Antibody Fv substitutions against a family 13 glycoside hydrolase

The binder covers a patch of strands and loops on a family 13 glycoside hydrolase from Verrucomicrobiota, whose sequence here may represent a single domain. Part of the patch is a cysteine-phenylalanine turn between strands bearing charged side chains. Next to it lies a loop of asparagine, glycine, tryptophan and aspartate.

Target sequence: MTIPTHNSLVAPGARLEAKTTIKPVNFLCVVSKATSVSLVGDFNGWDTQSHPMRRHHDGSWQLAVPLRPGAQLYQFHVDGEPVNDPRAQGLARNCFGDKVSLIFVG

Starting Fv: VH: DVQLQESGPSLVKPSQTLSLTCSVTGDSDDDSFWSWIRKFPGNRLEYMGFVEGKEYTEYNPSLKSRISITRDTSKNQYYLDLNSVTTEDTATYYCANLARNYWGQGTLVTVSA VL: DIVLTQSPATLSVTPGNSVSLSCRASQSIFSSVHWYQQKSHESPRLLIKYANILLSGIPSRFSGSGSGTDFTLSINSVETEDFGMYFCQQVIQSPLTFGGGTKLEIK

In silico complex, binder last:
């Protein structure tokens, strides 16, 4: 499924209202045999270091991130490899044109 | 296996429109970013913009009033039109799909009276 | 627009020695920088994505590091085929912008 193609934007007037309504979003990554997983996206400039996910006893990797409402682009980096979330609501292209995972934060 | 090939004139007079074609052979993806990038004498690179699908475009704001990127999906080609050129538009023009790391070989366009 | 400043403009090196090429951003771009090589009469070749992810098929003597505003491309034991231009590119926001390049040449 292909969704509109890049993260381009909140309306200026909605900016003040949207910023006061950030919401915790729970990310879940289930992979076999990983030693590290990090979450990357527009919200952290695709930085592999700032959002390490926590491994839980059931083998899943989880992280809650406060995000603004609207379309949010992201990926997991599993032991250094970029991986789309198979549970993502869709795919979209970032500004470089890579297909990445999409979630709508309501 | 995908190949991109630029074609068009190598010499354009000032005030004219520079028009180039990128021919894409092999597997293509209609929802990909089909881009133009240019390299000036002195090795400065400029991302010019892209077309996606049949008609969605985004352009570098520095070129917005002069640039048009269009695509003919039946021919697997996309095009650059740059209006009102000056000698400062002299550059090597590349068509590219950055996310798939596909680049044409580049074509030098000289703008000269 | 985000300005990327590469230094040095030209770097002369004897094959076998190691080098580091600098790219500095006018504002934080976190890790959103890609690196390209361009040899004479060739199109650019993507080497590294997101500061430190080496693409498949690129020799392991290439590596990238940095975050925020300061980024480095390193070549361990330069080989003769490595000479050419190197460009960084920020990919955090439109319009995408490139650094001015570093020419790597034989000493």
């Amino acid at each position: 499924m292909t969704i509109p193609t890049h993260n381009s934007l909140v309306a200026p007037g909605a900016r003040l209202e949207a910023k006061t309504t950030i919401k915790p979003v729970n990310f879940l990554c289930v992979v076999s045999k990983a030693t590290s997983v990090s979450l990357v996206g527009d919200f952290n400039g695709w930085d592999t270091q700032s959002h390490p996910m926590r491994r839980h006893h059931d083998g899943s990797w989880q992280l809650a991130v406060p995000l603004r409402p609207g379309a949010q682009l992201y990926q997991f980096h599993v032991d250094g490899e970029p991986v789309n979330d198979p549970r993502a609501q869709g795919l979209a292209r970032n500004c470089f044109g890579d297909k990445v995972s999409l979630i709508f934060v309501g | 296996d995908v190949q991109l090939q630029e074609s068009g004139p190598s010499l354009v007079k000032p005030s004219q429109t520079l028009s180039l074609t990128c021919s894409v052979t092999g597997d293509s993806d209609d929802d990909s970013f089909w881009s133009w990038i240019r390299k000036f004498p002195g090795n400065r690179l400029e991302y010019m913009g892209f077309v996606e699908g049949k008609e969605y475009t985004e352009y570098n704001p520095s070129l917005k009033s002069r640039i048009s990127i269009t695509r003919d999906t039946s021919k697997n080609q996309y095009y650059l039109d740059l209006n009102s050129v000056t000698t400062e538009d002299t550059a090597t023009y590349y068509c590219a799909n950055l996310a798939r790391n596909y680049w044409g070989q580049g074509t030098l366009v000289t703008v000269s009276a | 627009d985000i300005v990327l400043t590469q230094s040095p403009a030209t770097l002369s090196v004897t094959p076998g020695n190691s080098v580091s090429l600098s790219c500095r951003a006018s504002q934080s771009i976190f890790s959103s920088v890609h690196w390209y090589q361009q040899k004479s009469h060739e199109s650019p070749r993507l080497l590294i994505k997101y500061a430190n992810i080496l693409l498949s098929g690129i020799p392991s003597r290439f590596s990238g590091s940095g975050s925020g505003t300061d980024f480095t491309l390193s070549i361990n034991s330069v080989e003769t085929e490595d000479f050419g231009m190197y460009f960084c590119q920020q990919v955090i926001q439109s319009p995408l912008t490139f650094g001015g390049g570093t020419k790597l040449e034989i000493k």

All structures and outcomes here are computed, and none has been checked by experiment. Binder residues carry H: or L: for the heavy or light chain, and target residues have no prefix. Numbering runs sequentially along each chain and follows no antibody scheme. Each round is compared with the baseline, the best design up to that point.

Round 1. L:V91S, in CDR-L3, is predicted to weaken binding. Serine still lies against target Phe96, as valine does, but L:Leu96 loses touch with Cys95 and Phe96. H:Ala99 and L:Lys49 gain contact with Phe96, and L:Tyr50 gains a hydrogen bond to Asp98, apparently too little to offset the thinner nonpolar cover from CDR-L3. The starting design remains the baseline.

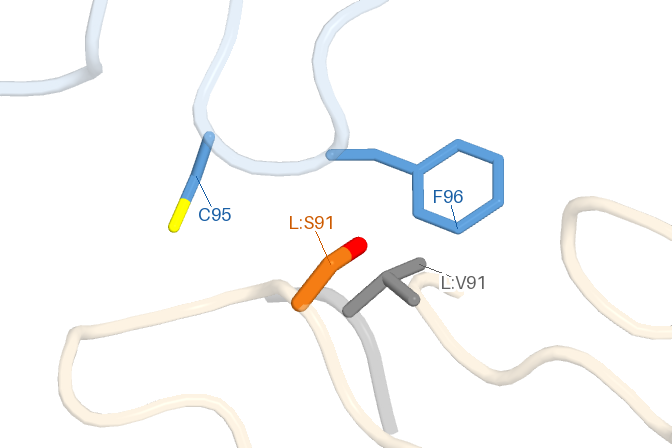
L:V91S beside Cys95 and Phe96, with the old side chain in gray, the new one in orange and target residues in blue. These views use one predicted model apiece and draw its polar contacts as dashes; a bond that most other predictions lack is treated as absent in the text.

Round 2. H:F33R, in CDR-H1, is favored by the calculation. Phenylalanine rests against His6, Arg93, Phe96 and Gly97. Arginine keeps the Arg93 and Gly97 contacts and hydrogen-bonds to the backbone of Asn94 and Cys95, suggesting that this turn suits a long donor able to reach its carbonyls. Elsewhere, L:Lys49 meets Phe96 and L:Tyr50 bonds to Asp98, while H:Tyr56 leaves His6, L:Leu96 leaves Phe96, and L:Ser31 loses its hydrogen bond to Asp47. The substitution is carried forward.

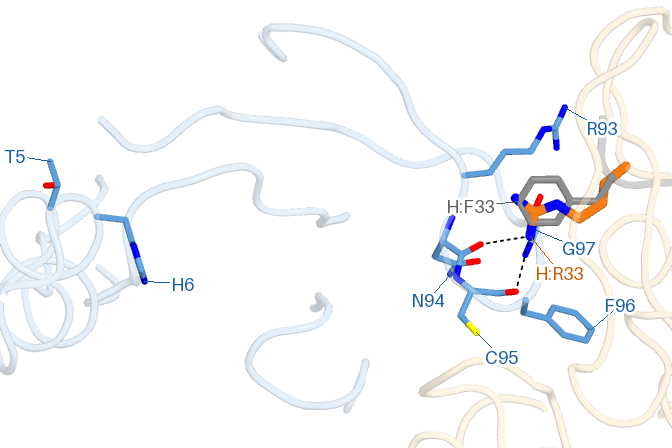
H:F33R with target Thr5, His6 and the stretch from Arg93 to Gly97.

Round 3. L:S31N, in CDR-L1, leaves predicted binding about the same. Serine sits against Asp47, whereas asparagine only grazes Thr48, His77 and Gly80 in a shifted pose. New contacts, including L:Ile53 with Glu81, seem to balance losses such as the hydrogen bond from L:Ser32 to the Gly45 backbone. The baseline stands.

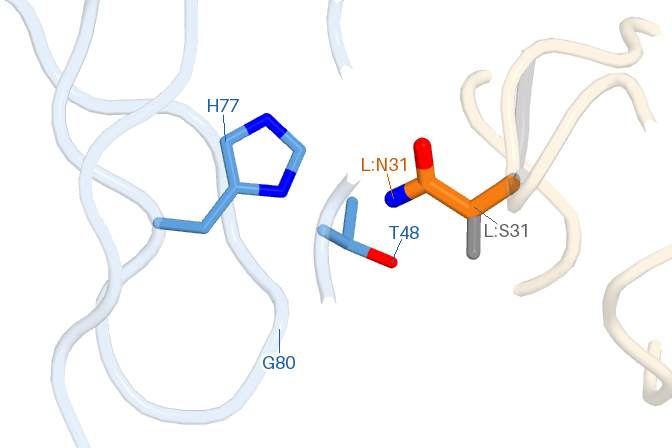
L:S31N near target Thr48, His77 and Gly80, with the earlier binder overlaid on the variant's pose.

Round 4. L:S31A is predicted to strengthen binding. Alanine lies against Asp47 just as serine does, so the contacts do not explain the gain. One possibility is that the hydroxyl, no longer bonded to Asp47 since round 2, costs more to desolvate than it returns. Alanine joins the baseline.

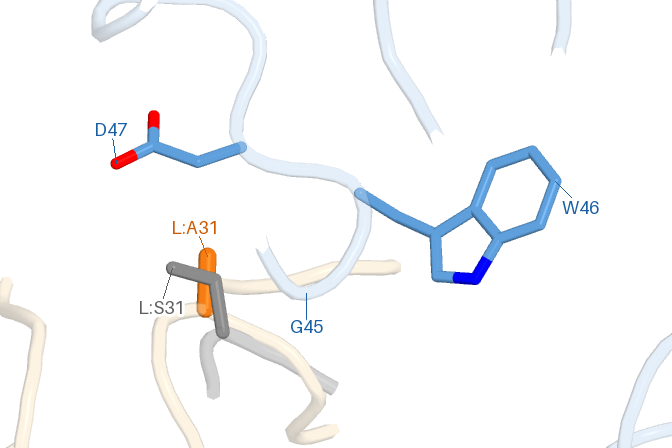
L:S31A beside target Gly45, Trp46 and Asp47.

Round 5. H:A99D, in CDR-H3, is strongly disfavored by the calculation. Alanine fits against Gly97, but the aspartate variant cannot be placed reliably on the target. A larger, negatively charged side chain may crowd the turn and repel nearby Asp98. Alanine stays.

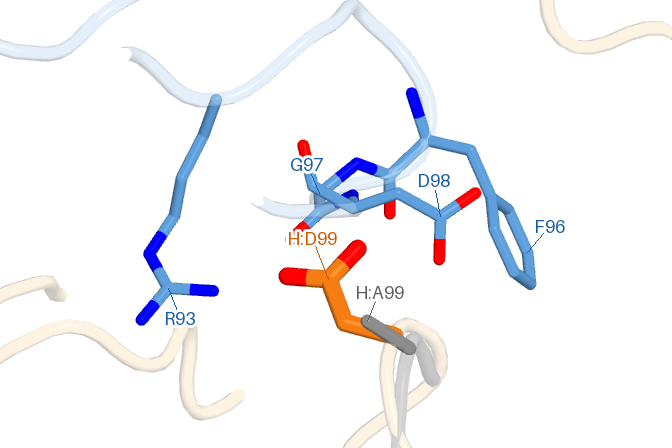
H:A99D superposed on the baseline pose, with target Arg93, Phe96, Gly97 and Asp98.

Round 6. With H:Y56F, in CDR-H2, computed binding is essentially unchanged. Neither ring makes a lasting contact with the target, so the hydroxyl probably has little to do at this interface. The substitution is not kept.

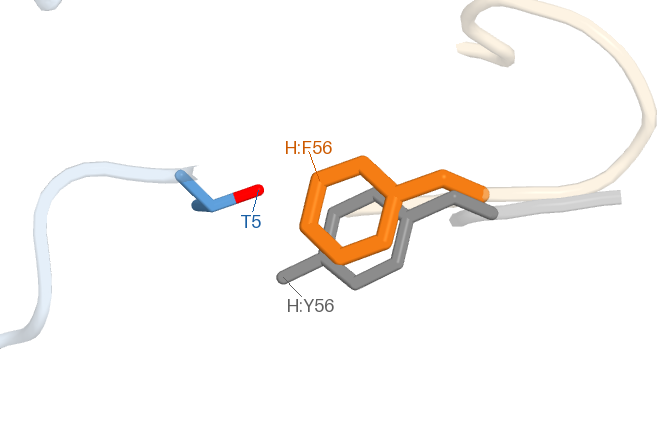
H:Y56F shown with target Thr5.

Round 7. L:Q89Y, in CDR-L3, is predicted to weaken binding greatly. Glutamine only brushes Phe96, while tyrosine makes fuller contact with it. Closer contact need not mean a better fit: the bulky ring may take up room that Phe96 needs between the variable domains. Glutamine is retained.

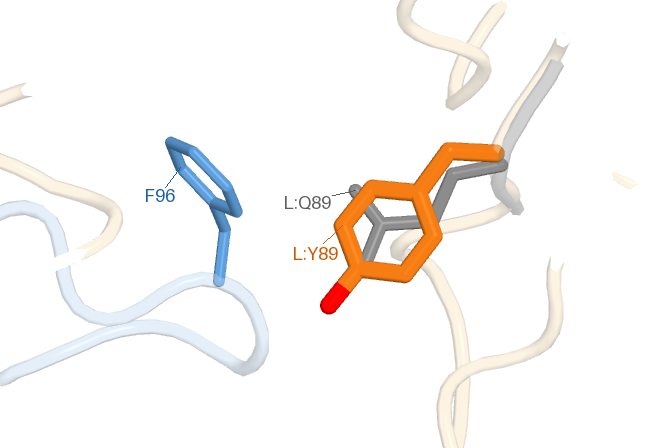
L:Q89Y next to target Phe96.

Round 8. For L:F30G, in CDR-L1, the prediction is stronger binding. Phenylalanine leans on Asn44 and Gly45, which glycine hardly reaches. However, L:Ala31 now forms a main-chain hydrogen bond with the Gly45 backbone, and L:Ile53 meets His77. Losing the ring, or gaining glycine's flexibility, plausibly lets the loops settle backbone to backbone. This design becomes the baseline.

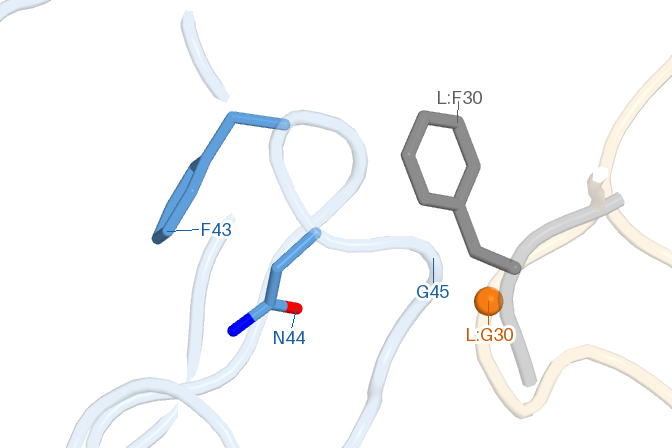
L:F30G beside target Phe43, Asn44 and Gly45.

Round 9. The combination H:R33S/L:S32D/L:Y50F/L:L96K is heavily disfavored by the calculation. No dependable pose emerges. In the baseline, H:Arg33 bonds to the backbone of the turn, L:Ser32 to that of Gly45, and L:Tyr50 to Asn94 and Asp98, while L:Leu96 touches Cys95. The substitutions remove hydrogen-bond donors and put new charges at close contacts, but their effects cannot be separated. None is kept.

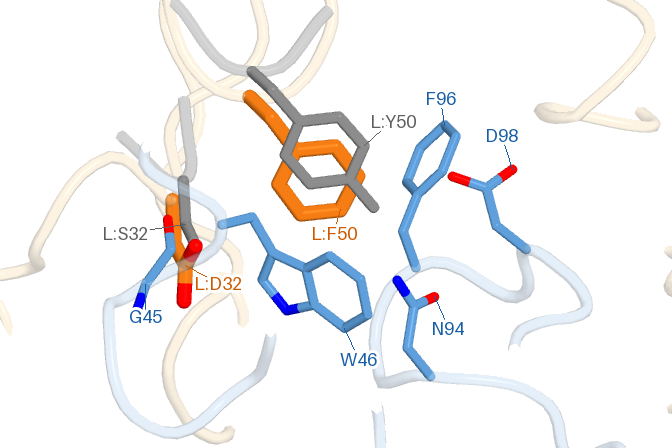
L:Y50F and L:S32D superposed on the baseline pose, with target Gly45, Trp46, Asn94, Phe96 and Asp98.

Round 10. H:R33F, a return to the starting residue, is predicted to weaken binding. The ring covers Arg93, Phe96 and Gly97 but cannot make arginine's hydrogen bonds to Asn94 and Cys95, and L:Tyr50 loses its bond to Asp98. Added packing by H:Ala99 on Asp98 and L:Leu96 on Phe96 does not appear to compensate. This agrees with round 2, and arginine stays.

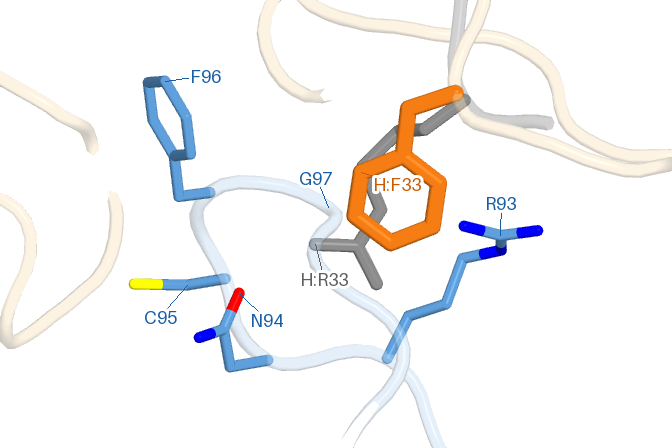
H:R33F along target residues Arg93 to Gly97.

Round 11. Together, H:S28T/H:L98I/L:I53Q/L:V91S are favored by the calculation. In CDR-L2, L:Gln53 keeps isoleucine's contact with His77 and adds a hydrogen bond to it. H:Ile98 and L:Ser91 border Phe96 as their predecessors do, and neither H:Ser28 nor H:Thr28 holds a contact. H:Ala99 gains contact with Phe96 and Asp98, and framework L:Leu46 with Phe96, while L:Leu96 leaves Cys95. The new hydrogen bond and fuller enclosure of Phe96 are plausible causes, but no single substitution can be credited, and L:V91S alone is disfavored in round 1. All four are carried forward.

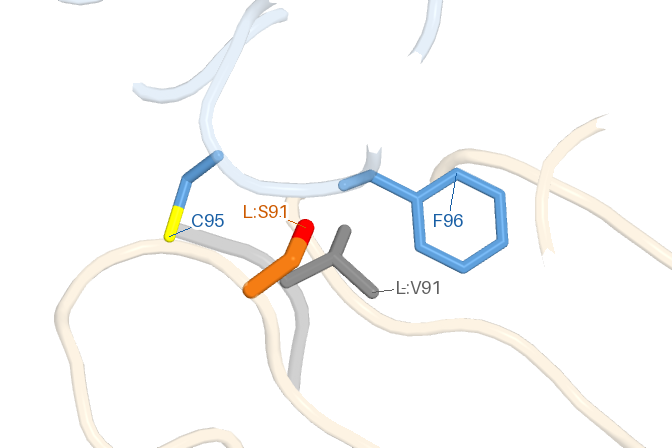
L:V91S with target Cys95 and Phe96.

Round 12. L:S91W is predicted to weaken binding sharply. Serine lines the space around Phe96, and with tryptophan the model finds no convincing arrangement of the complex. The indole probably fills the space that the target's ring occupies. The baseline keeps serine.

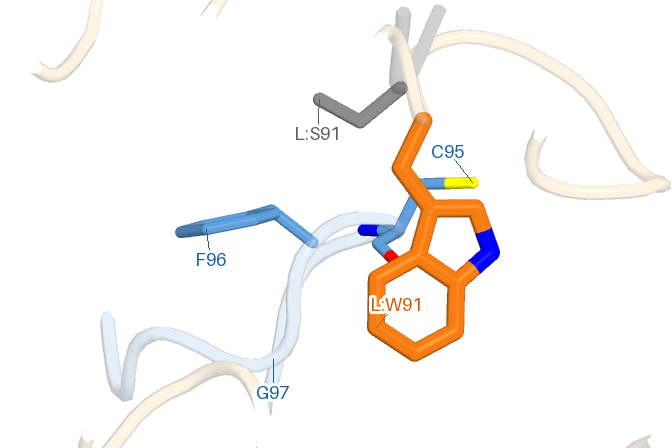
L:S91W superposed on the baseline pose, with target Cys95, Phe96 and Gly97.

Round 13. H:R33L brings a large loss in predicted binding. Leucine preserves the packing against Arg93 and Gly97 but has no side-chain donor for the Asn94 and Cys95 backbone. H:Ala99 also leaves Asp98, and a salt bridge gained between H:Asp29 and Arg93 does not rescue the design. As in round 10, nonpolar contact seems a poor replacement for the hydrogen bonds of arginine, which is retained.

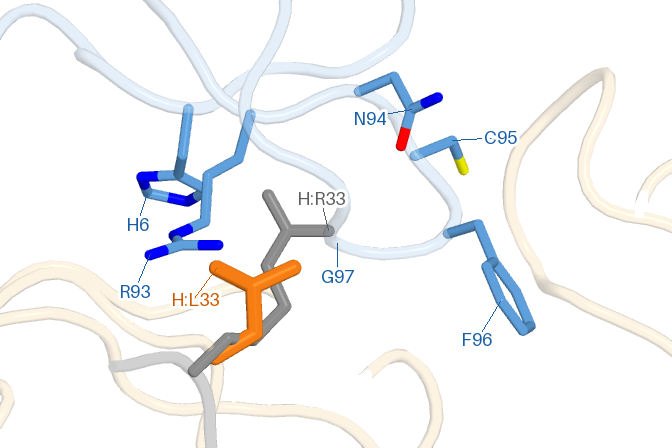
H:R33L with target His6 and Arg93 to Gly97, the earlier binder overlaid on the variant's pose.

Round 14. H:R33T/L:K49G/L:N52W/L:S91D is disfavored by a wide margin in the calculation. Its pose is too uncertain for contacts to be read. The set removes the arginine that bonds to the turn and the framework lysine that touches Phe96 and pairs with Asp98. It also puts a carboxylate at a position bordering Phe96, and a bulky ring where L:Asn52 skims Thr48. Any of these could contribute, and the set is dropped.

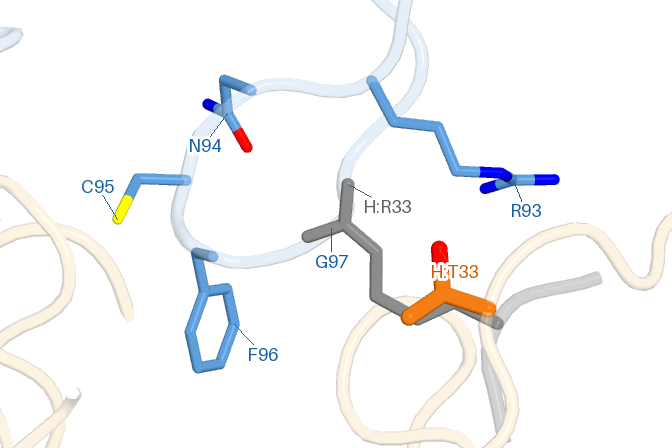
H:R33T superposed on the baseline pose, with target residues Arg93 to Gly97.

Round 15. L:S94L, in CDR-L3, makes no clear difference to predicted binding. Serine and leucine both lie at the fringe of Cys95. L:Leu96 regains contact with that cysteine, with no evident benefit, and the baseline is unchanged.

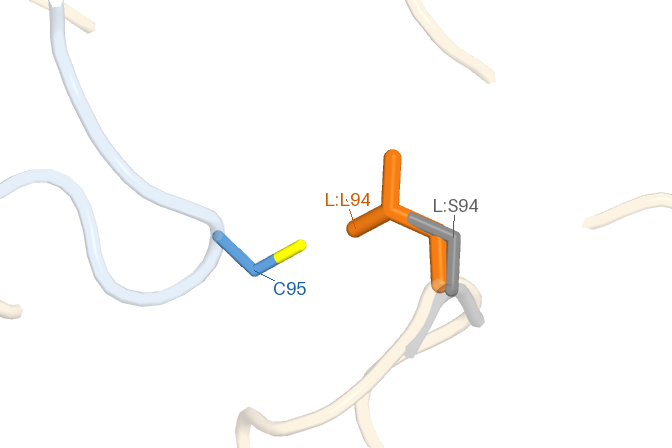
L:S94L near target Cys95, with the earlier binder overlaid on the variant's pose.

Round 16. H:I98V, in CDR-H3, is about neutral in the calculation. Both residues rest against Phe96, which suggests that a somewhat shorter branched side chain is enough here. Isoleucine remains.

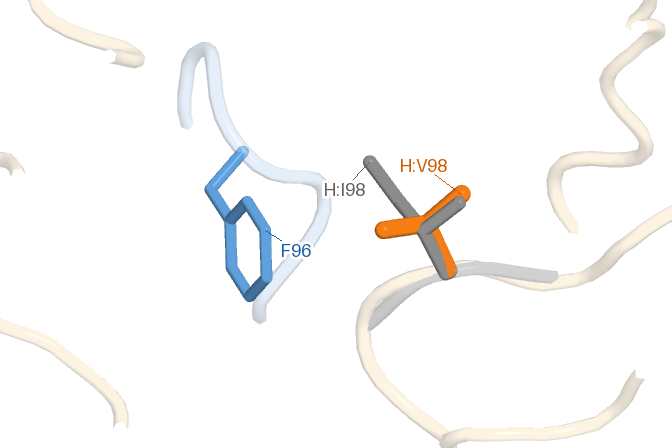
H:I98V next to target Phe96.

Round 17. With L:S91L, binding is predicted to be much weaker. Serine contacts Phe96, while the leucine variant yields no trustworthy pose. Since valine also fits here in earlier designs and tryptophan is strongly disfavored, the limit appears to be size or shape more than polarity. Serine stays.

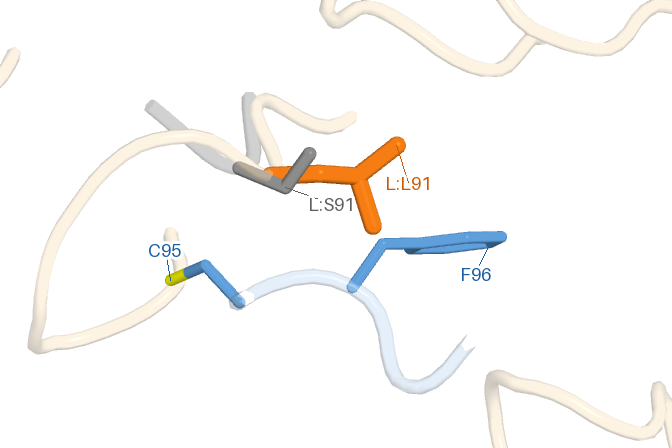
L:S91L superposed on the baseline pose, with target Cys95 and Phe96.

Round 18. H:D31Y/H:R33F/H:I98L/L:A31K is predicted to weaken binding severely. The variant has no reliable placement. It gives up the H:Asp31 carboxylate that pairs with Arg93 and Lys99, along with the arginine that bonds to the turn. It also restores leucine beside Phe96 and puts a long lysine where L:Ala31 lies close to Gly45 and Asp47. H:R33F alone is disfavored in round 10, but the shares of this larger loss are unknown. The set is not adopted.

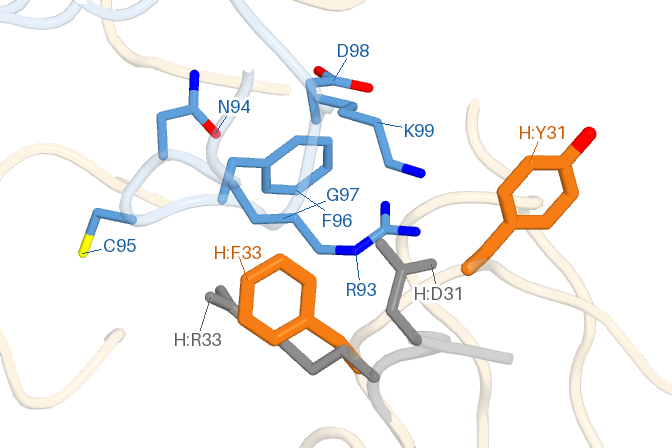
H:R33F and H:D31Y superposed on the baseline pose, with target residues Arg93 to Lys99.

The best design overall comes from round 11 and carries H:S28T/H:F33R/H:L98I/L:F30G/L:S31A/L:I53Q/L:V91S. The calculation favors it far above the start and models its interface with confidence.

Final Fv: VH: DVQLQESGPSLVKPSQTLSLTCSVTGDTDDDSRWSWIRKFPGNRLEYMGFVEGKEYTEYNPSLKSRISITRDTSKNQYYLDLNSVTTEDTATYYCANIARNYWGQGTLVTVSA VL: DIVLTQSPATLSVTPGNSVSLSCRASQSIGASVHWYQQKSHESPRLLIKYANQLLSGIPSRFSGSGSGTDFTLSINSVETEDFGMYFCQQSIQSPLTFGGGTKLEIK

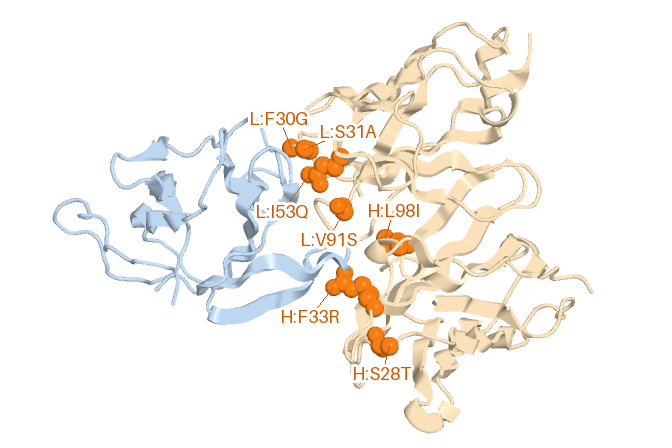
The whole final complex, with the target in pale blue, the binder in pale orange and side chains that differ from the start as orange spheres.

Against this target, the predictions favor a binder that surrounds Phe96 without crowding it. H:Ile98, H:Ala99, L:His34, L:Leu46, L:Lys49, L:Gln89 and L:Ser91 line that pocket. A branched aliphatic residue suits H:98, and small, uncharged ones suit H:99 and L:91.

Around the pocket, the predictions favor matched polar groups. The best-supported choice is arginine at H:33, reaching the backbone of Asn94 and Cys95. Glycine at L:30 and alanine at L:31 are each favored beside the Gly45 loop, where L:Ser32 also bonds and framework L:Ser67 bonds to Asp47. The modelled interface further pairs H:Asp31 with Arg93 and Lys99, L:Lys49 with Asp98, L:Tyr50 with Asn94 and Asp98, and L:Gln53 with His77, though none of these positions is varied alone.

The calculation argues against nonpolar replacements for H:Arg33, aspartate at H:99, tyrosine at L:89, and leucine or tryptophan at L:91. The peripheral substitutions tried at H:56 and L:94 offer no clear predicted gain.